# Mutating an antibody Fv against a CBS domain-containing protein

The target, a CBS domain-containing protein from Rhodospirillales: MTVVSEVLNRKGHNVASILPSESIRTAARTLTDRRIGALVVCDRRGRLAGILSERDIVRAVAMHGADALDMPVEDLMTRQVKTCRPEDTIKDLMQMMTLRRHRHVPVCNEAGDLAGVISIGDAVKARLDEQAHEVAVLKDLALVR

The starting antibody Fv: VH: DVQLQESGPSLVKPSQTLSLTCSVTGDSVSKNSWSWIRKFPGNRLEYMGYVQVNGKTDYNPSLKSRISITRDTSKNQYYLDLNSVTTEDTATYYCANNYGEYWGQGTLVTVSA VL: DIVLTQSPATLSVTPGNSVSLSCRASQSVSNYLHWYQQKSHESPRLLIKFASQSVSGIPSRFSGSGSGTDFTLSINSVETEDFGMYFCQQDYTESVTFGGGTKLEIK

A model of the two together, with the target as the first chain:
Amino acid sequence: MTVVSEVLNRKGHNVASILPSESIRTAARTLTDRRIGALVVCDRRGRLAGILSERDIVRAVAMHGADALDMPVEDLMTRQVKTCRPEDTIKDLMQMMTLRRHRHVPVCNEAGDLAGVISIGDAVKARLDEQAHEVAVLKDLALVR
Amino acid sequence: DVQLQESGPSLVKPSQTLSLTCSVTGDSVSKNSWSWIRKFPGNRLEYMGYVQVNGKTDYNPSLKSRISITRDTSKNQYYLDLNSVTTEDTATYYCANNYGEYWGQGTLVTVSA
Amino acid sequence: DIVLTQSPATLSVTPGNSVSLSCRASQSVSNYLHWYQQKSHESPRLLIKFASQSVSGIPSRFSGSGSGTDFTLSINSVETEDFGMYFCQQDYTESVTFGGGTKLEIK
């Protein structure tokens, strides 16, 4: 069973994140520059505080106009973020992501410190690699040759 | 029980690099976040930076051109390197976990010619 | 930089009485305000995090309140081991800062 920590080791631990105190203007620039749809919001100590999406910014501009750009990220972020542990299996994580339609899941340790982020694409790739390995093992053991 | 202990030189010459080690027991350096803080003469505290579980570092902007924080999981240690020191870097240096639930004893480093 | 102003600079108290220590930020730090104690010849220790959250192993006589710019550390029924320095710290912005401290001493 492939676990989340194994996938993080392969993809790297670099996470696009932003502080709760940073402006929506900065968040929008970061999302655009990195070509991503969401930022993880972490405090300076590395604790996950929330997640901010492009949709959150659009909603903020709709509600507040240009004033939204100077608001701090923490005012607009989603605070109730579903997370996973480094020890979780990719299979169980994929089931949760599919059921709840989450495209990205932060990986946190027991203390709540951010260890990384897994995308649905990362999870699919890991499952495909796992299945390919199982097929290779079965071919080595199989009656075919 | 988590314990932290700073080690390194007590005297460094101006323009040199100050290098300190924090040895951690009772916890794994790879499973927590770790910081460096210093206390100047006159009891002023300054946060220097930290390294997160995922290896990301965050540095005080006033130091970020000269500071490096790294770790070695095999030795269960993390390190401070402060380049191009001046006498204004004379302070007691502390290692601590991320929120400061545990601190080392502190080590006085004097920068003088 | 966010300046944290602690008052009073020195507070003299008879053991058994209750006290309040003030920390005022020059701009909002939300609830990203933490309190530390440092006794003579010791390293600091964390008392309260995020303005009001308790810390394991810290006596319940310590409590924190406030948000935004005005924060208070309260000590109910001060004990002799409580004398020393108290610092507030904010980590809301990229420039993490400490207050100048309040000395709690025996009256």

The site consists mostly of loops. One runs through target Asp43, Arg44, Arg45, Gly46 and Arg47. The light chain also meets Pro20, Ser21 and the helical Glu74, while the heavy chain reaches His13, Ser17 and the stretch from Asn109 to Ala115.

Binder residues are marked HC (heavy chain) or LC (light chain), and unmarked residues belong to the target. Numbering is sequential along each chain. Each step is compared with the parent sequence, meaning the best design so far. All structures and binding effects here are computed, and none is measured.

## LC Y32M + F50Y

Q: With LC Y32M + F50Y, is the binder predicted to become less sticky toward the target?

A: Yes, far less sticky. In the parent sequence, LC Tyr32 rests against Pro20 and Asp43, and LC Phe50 against Arg47. The variant cannot be placed reliably, so its contacts are unknown. Losing a flat ring beside the proline may hurt, but so may the added hydroxyl at LC 50. Both mutations are dropped.

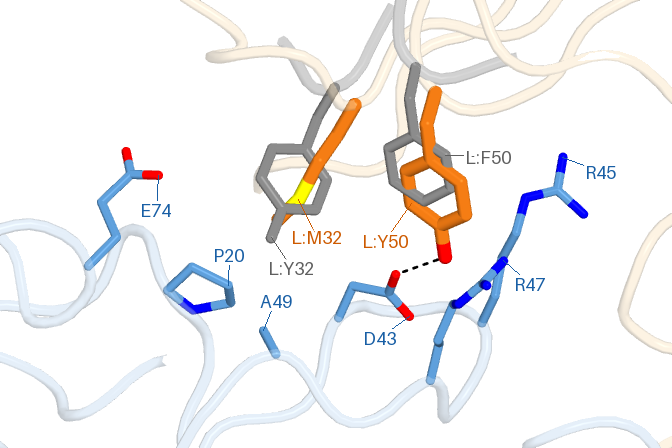
LC Y32M + F50Y near target Pro20, Asp43 and Arg47, with old side chains gray, new ones orange and target residues blue. Throughout, dashed lines are the polar contacts of just the one model drawn; only those that persist from model to model count as bonds in the text.

## LC Y92K

Q: How is LC Y92K predicted to fare against the parent sequence?

A: Far worse. LC Tyr92, in CDR-L3, lies against Pro20, Ser21 and Glu74, hydrogen bonding to Glu74 and, through its backbone, to Ser21. Lysine could in principle pair with the glutamate, yet no dependable binding mode emerges. A flexible, charged chain probably cannot replace the broad ring and its hydroxyl. The tyrosine stays.

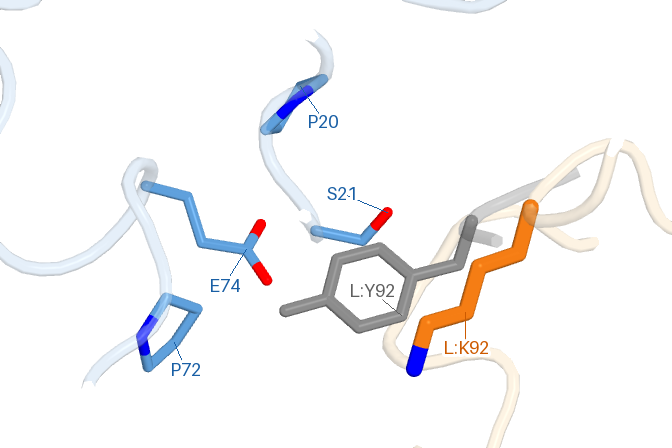
LC Y92K with target Pro20, Ser21, Pro72 and Glu74.

## HC K31D + LC Y92M

Q: Would HC K31D + LC Y92M change the predicted binding?

A: Yes, it weakens, and the complex becomes too uncertain to read. HC Lys31 bonds to Asn109 through its backbone, which aspartate could also do, although the charge reverses. Methionine at LC 92 lacks the ring and the hydroxyl for Glu74. That fits the lysine result, but the HC mutation may contribute. Neither is kept.

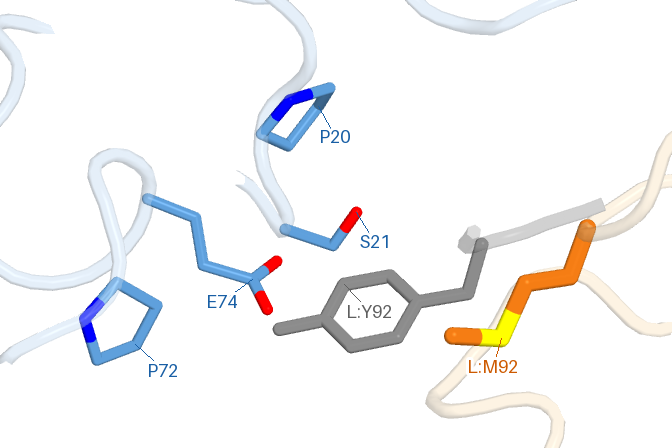
LC Y92M with target Pro20, Ser21, Pro72 and Glu74.

## HC N54I

Q: Does HC N54I make the binder less sticky in the model?

A: No, it becomes stickier. HC Asn54, in CDR-H2, touches His13 and Ala115 without hydrogen bonding to them. Isoleucine keeps those contacts, and its hydrocarbon probably suits this spot better than an amide that must shed water. Arg45 also gains a hydrogen bond from HC Tyr47 and contact with HC Gln52. The mutation joins the parent sequence.

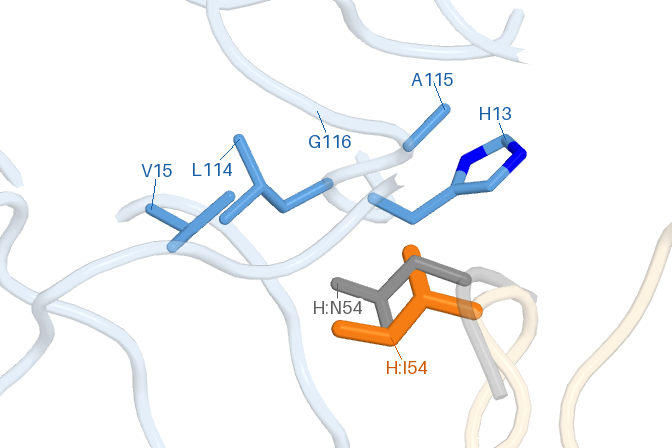
HC N54I with target His13, Val15, Leu114 and Ala115.

## HC Q52L + Y99R

Q: How does HC Q52L + Y99R fare in the prediction?

A: It fares better. HC Tyr99, in CDR-H3, hydrogen bonds to Asp43 and touches Arg45. Arginine instead forms a salt bridge with Asp113, contacts Ala111 and bonds to its backbone, and uses its own backbone to bond to Arg45. HC Leu52 keeps the glutamine's contact with Gly46 but not with Arg45, which also loses HC Tyr47 and HC Tyr50.

The new charge pair is an appealing explanation, but neither mutation is tested alone. Both are carried forward.

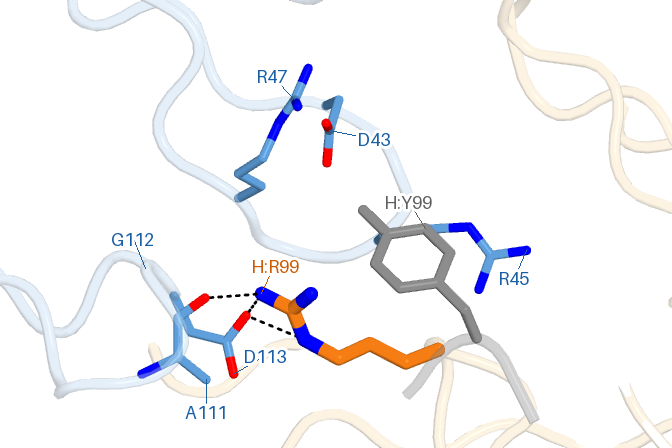
HC Y99R with target Asp43, Arg45, Ala111 and Asp113.

## HC L52F + I54V

Q: Would HC L52F + I54V bind any differently from the parent sequence?

A: Yes, it is predicted to bind more weakly. HC Ile54 by now sits against the nonpolar Val15, Leu114 and Ala115, whereas the shorter valine touches only His13. HC Phe52 leaves Gly46 for Asp113 and Leu114. Reduced hydrophobic cover and a bulkier ring may both matter, and an added bond from HC Asn98 to Arg45 does not compensate. The parent sequence stands.

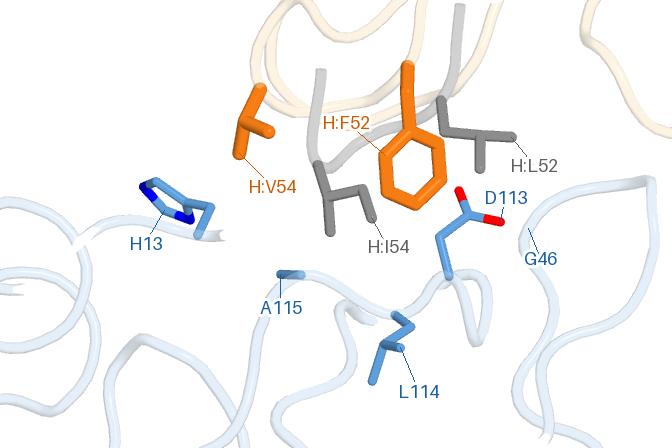
HC L52F + I54V near target His13, Gly46, Leu114 and Ala115, with the old binder laid onto the new pose.

## HC N98R + G100N

Q: With HC N98R + G100N, does the modelled binder lose stickiness?

A: Yes, a great deal. HC Asn98 lies against Arg45 and hydrogen bonds with the Arg44–Arg45 stretch. Arginine bonds to the backbone of Asp43 and Arg44 and touches Arg45 and Gly46, while HC 100 only grazes Arg45 before and after. However, HC Tyr50, HC Leu52 and HC Val53 lose contact with Arg44, Gly46 and Ala115, respectively. A long, positive side chain may crowd this arginine-rich loop, though losing a flexible glycine could also hurt. Both are discarded.

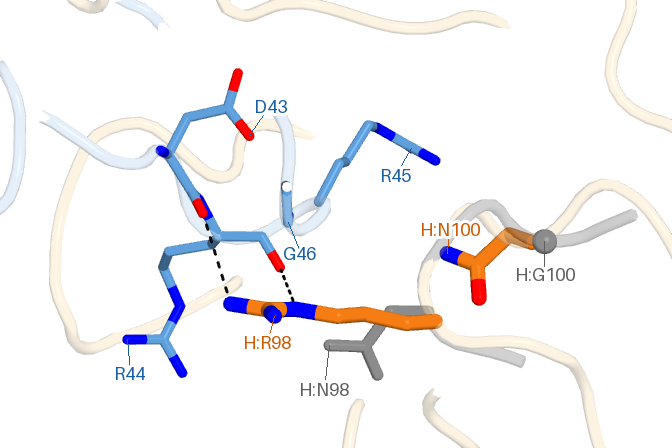
HC N98R + G100N with target Asp43, Arg44, Arg45 and Gly46.

## HC N98I + R99Y

Q: How does HC N98I + R99Y compare with the parent sequence?

A: It is predicted to fare far worse, with no trustworthy placement on the target. Isoleucine cannot supply the side-chain hydrogen bond of HC Asn98, and tyrosine cannot keep the salt bridge from HC Arg99 to Asp113. Since earlier designs tolerate HC Tyr99, that reversion may not be the whole cause. Neither mutation is kept.

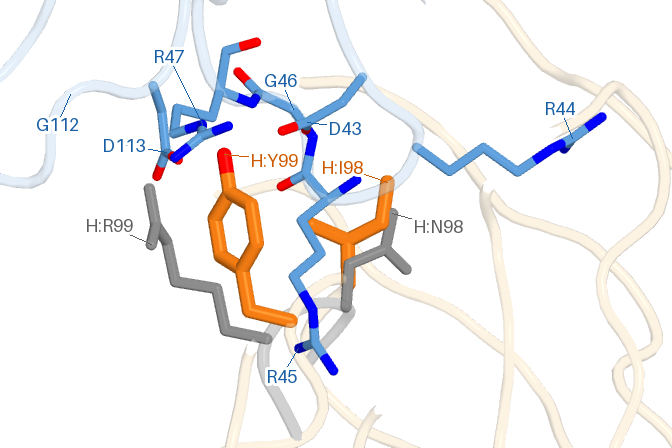
HC N98I + R99Y near target Arg44, Arg45 and Asp113, with the variant laid onto the earlier design's pose.

## LC S30T + F50L

Q: Would LC S30T + F50L alter the computed binding?

A: Yes, it becomes far weaker. LC Ser30 hydrogen bonds to Glu74, but threonine only brushes it despite retaining a hydroxyl. LC Phe50 contacts Arg45 and Arg47, while leucine scarcely reaches Arg47. LC Tyr32 also slips off Pro20. Aromatic faces pair well with arginine, so losing the ring is one plausible cause, and the lost hydrogen bond is another. The pair is dropped.

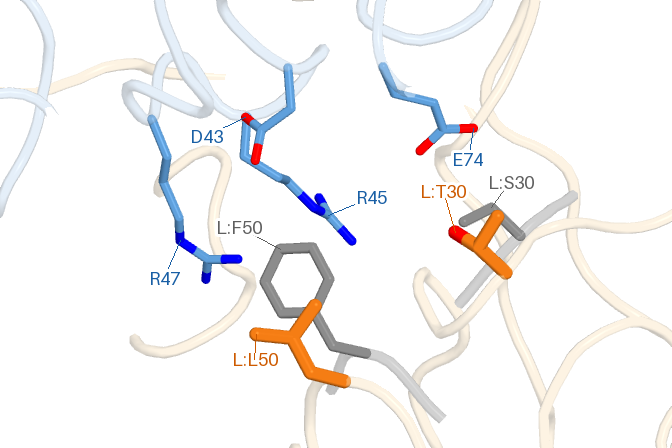
LC S30T + F50L with target Arg45, Arg47 and Glu74.

## LC T93V + E94D

Q: Is the LC T93V + E94D variant predicted to be less sticky?

A: No, it is stickier. Both original CDR-L3 residues bond to Arg44 through their backbones. LC Asp94 keeps its bond, while LC Val93 only skims Ser21 and Arg44. Arg45 regains HC Tyr47 and HC Tyr50, but LC Tyr32 loses Pro20 and LC Tyr92 loses its backbone bond to Ser21. These mixed changes do not clearly explain the gain. Both mutations enter the parent sequence.

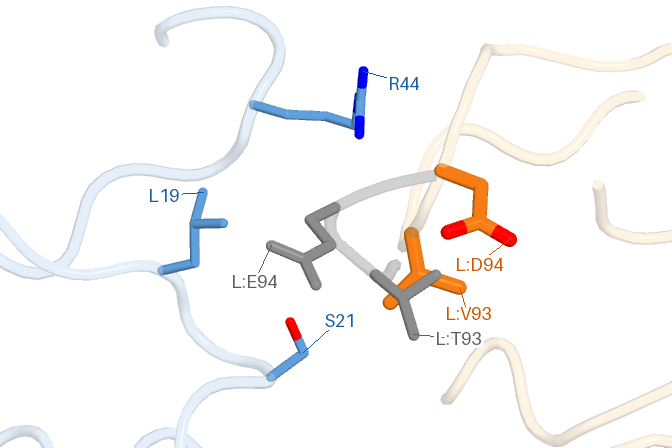
LC T93V + E94D with target Leu19, Ser21 and Arg44.

## LC S30Y + Y32L

Q: How is LC S30Y + Y32L expected to fare?

A: Far worse. The parent sequence has LC Ser30 bonded to Glu74 and LC Tyr32 against Asp43, while the variant's position is unresolved. Tyrosine may be too long for the serine's bond, and leucine removes the ring at LC 32. Either could unsettle CDR-L1, and neither is adopted.

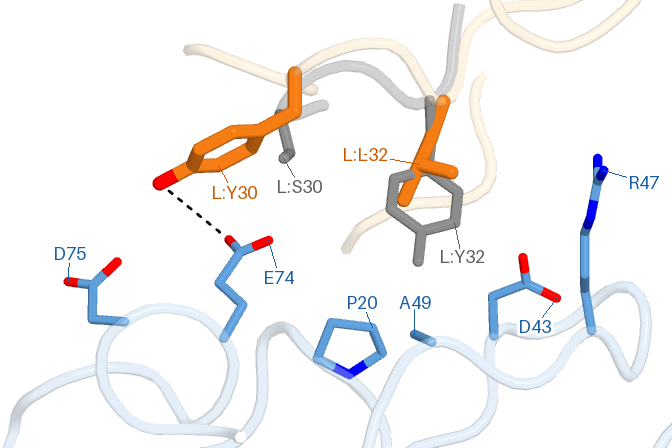
LC S30Y + Y32L with target Pro20, Asp43 and Glu74.

## LC S95D

Q: Would LC S95D make any difference to predicted binding?

A: No, essentially none. LC Ser95 has only glancing contact with Arg44, and so does the aspartate. No salt bridge appears, which suggests that an opposite charge needs the right geometry as well as proximity. The serine is retained.

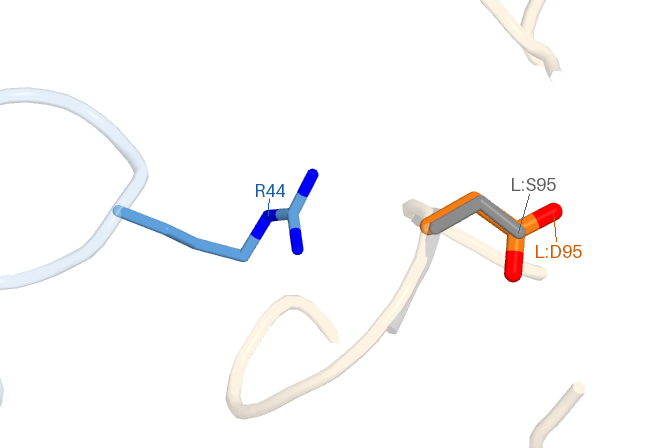
LC S95D with target Arg44.

## HC L52F + LC S30N

Q: With HC L52F + LC S30N, does predicted stickiness fall?

A: Yes, sharply, and no reliable complex results. HC Leu52 lies against Arg45 and Gly46, where phenylalanine may be too bulky, as in its earlier pairing. Asparagine can donate a hydrogen bond, but perhaps not from where LC Ser30 meets Glu74. The effects cannot be separated, and both mutations are dropped.

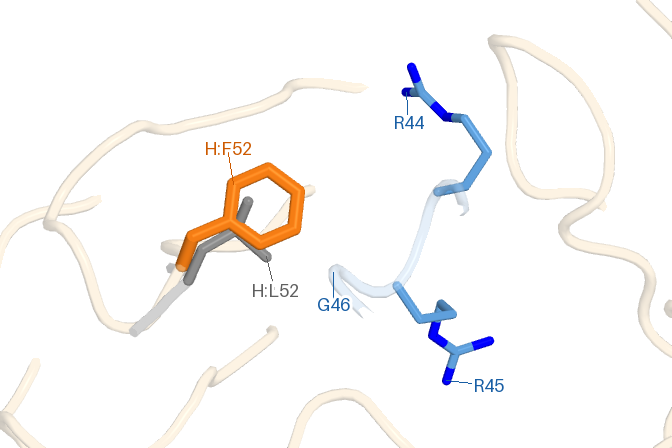
HC L52F with target Arg44, Arg45 and Gly46.

## HC N98T

Q: How does HC N98T fare against the parent sequence in the model?

A: It fares better. HC Asn98 touches Arg45 and at this stage bonds to it through the binder's backbone. Threonine keeps the contact and bonds to Arg45's backbone with its hydroxyl. HC Arg99 gains a backbone bond to Arg45 and HC Ile54 regains Val15 and Leu114, although HC Tyr47 leaves Arg45 and HC Tyr50 loses its bond to Arg44.

Together with the arginine and isoleucine variants, this suggests that HC 98 suits a compact polar residue. The mutation is carried forward.

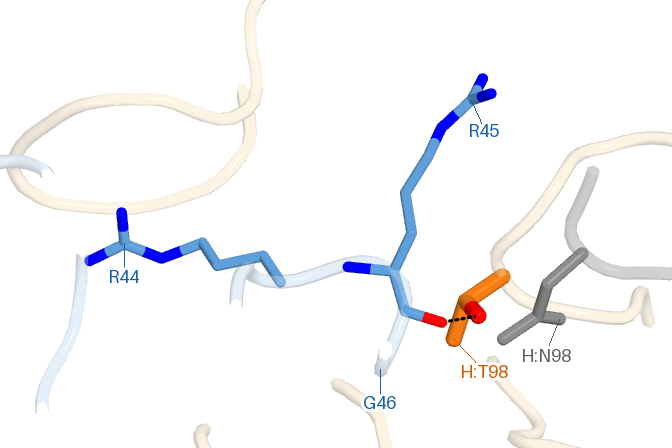
HC N98T with target Arg44, Arg45 and Gly46.

## HC I54L + LC Y32W

Q: Would HC I54L + LC Y32W bind differently from the parent sequence?

A: Yes, far more weakly by prediction, and its placement is uncertain. HC Ile54 covers Val15, Leu114 and Ala115, while LC Tyr32 meets Pro20 and Asp43. Leucine branches differently and tryptophan is larger, so at least one site probably depends on shape as well as chemical class. Neither is kept.

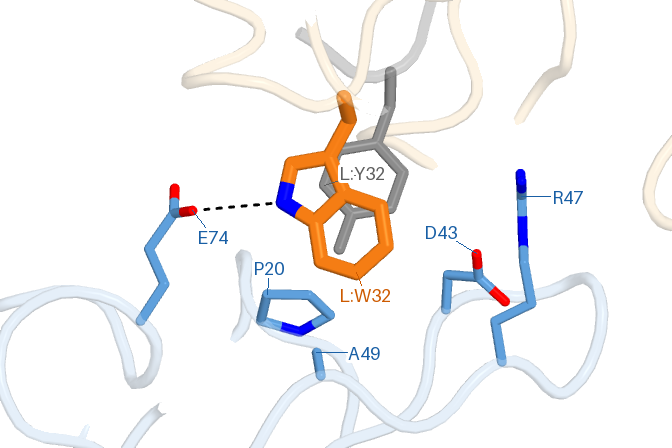
LC Y32W with target Pro20, Asp43 and Arg47.

## HC S33W + LC S30R

Q: Does HC S33W + LC S30R leave the modelled binder less sticky?

A: Yes, much less, with no credible binding mode. HC Ser33 lies just within reach of Arg45 and Gly46, where tryptophan may not fit. Arginine at LC 30 complements Glu74 in charge but is much longer than the serine that bonds there. Crowding at either site is plausible, and both serines stay.

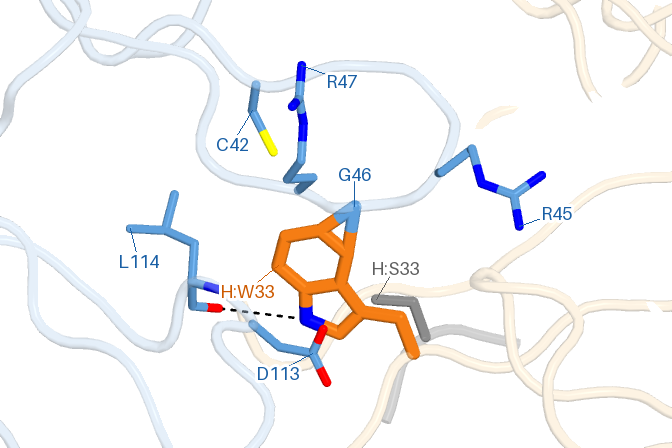
HC S33W with target Arg45, Gly46, Arg47 and Asp113.

## HC L52V + LC F50M

Q: What is the predicted result of HC L52V + LC F50M?

A: It fares far worse. HC Leu52 rests on Gly46, which valine hardly reaches. LC Phe50 contacts Arg45 and Arg47, whereas methionine makes no lasting target contact. HC Arg99 now touches the like-charged Arg47, and LC Val96 loses Arg44. Poorer packing and repulsion may both contribute. The parent sequence is unchanged.

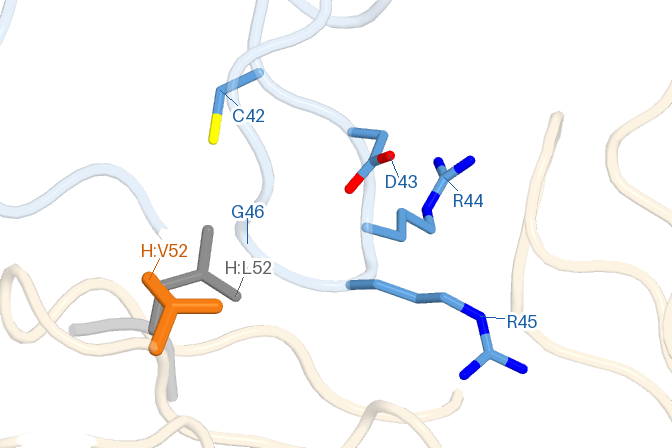
HC L52V with target Arg44, Arg45 and Gly46.

## The resulting design

The best design carries HC Q52L + N54I + N98T + Y99R and LC T93V + E94D. It is predicted to bind far better than the start, with a confidently modelled interface.

Its sequence: VH: DVQLQESGPSLVKPSQTLSLTCSVTGDSVSKNSWSWIRKFPGNRLEYMGYVLVIGKTDYNPSLKSRISITRDTSKNQYYLDLNSVTTEDTATYYCANTRGEYWGQGTLVTVSA VL: DIVLTQSPATLSVTPGNSVSLSCRASQSVSNYLHWYQQKSHESPRLLIKFASQSVSGIPSRFSGSGSGTDFTLSINSVETEDFGMYFCQQDYVDSVTFGGGTKLEIK

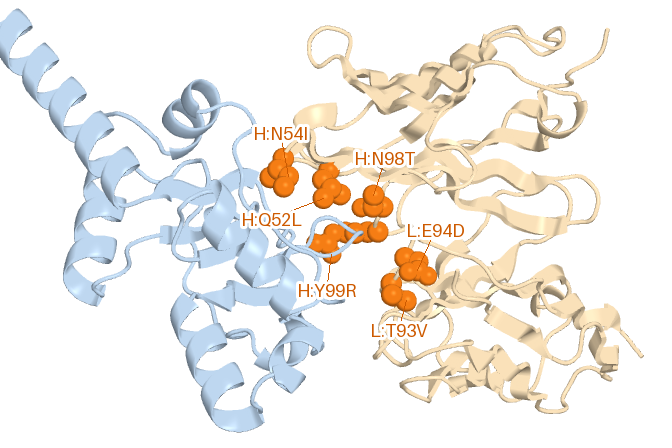
The whole final complex, with the target pale blue, the binder pale orange and side chains that differ from the start as orange spheres.

## What this target wants from a binder

The predictions favor surrounding Arg44 and Arg45 with acidic and aromatic partners. HC Asp58 forms a salt bridge with Arg44 and LC Asp91 with Arg45. HC Tyr50 and LC Val96 contact Arg44, LC Asp94 bonds to it through its backbone, and LC Phe50 meets Arg45 and Arg47.

On the heavy chain, they favor isoleucine at HC 54 for the Val15, Leu114 and Ala115 patch, and a small hydrogen-bonding threonine at HC 98 for Arg45's backbone. Each gain is shown by a single mutation. Leucine at HC 52 over Gly46 and arginine at HC 99 facing Asp113 are favored as a pair.

On the light chain, they favor keeping LC Tyr92 against Pro20, Ser21 and Glu74, LC Tyr32 against Pro20 and Asp43, and the small LC Ser30 bonded to Glu74. LC Val93 and LC Asp94 help together, for unclear reasons.

The predictions argue against replacing LC Tyr92, LC Tyr32 or LC Phe50, enlarging LC Ser30 or HC Ser33, resizing HC Leu52, or putting a long positive side chain at HC 98. Apart from LC Y92K, these warnings come from paired mutations, so individual blame is uncertain. A nearby opposite charge is no guarantee of a predicted gain, as LC S95D shows.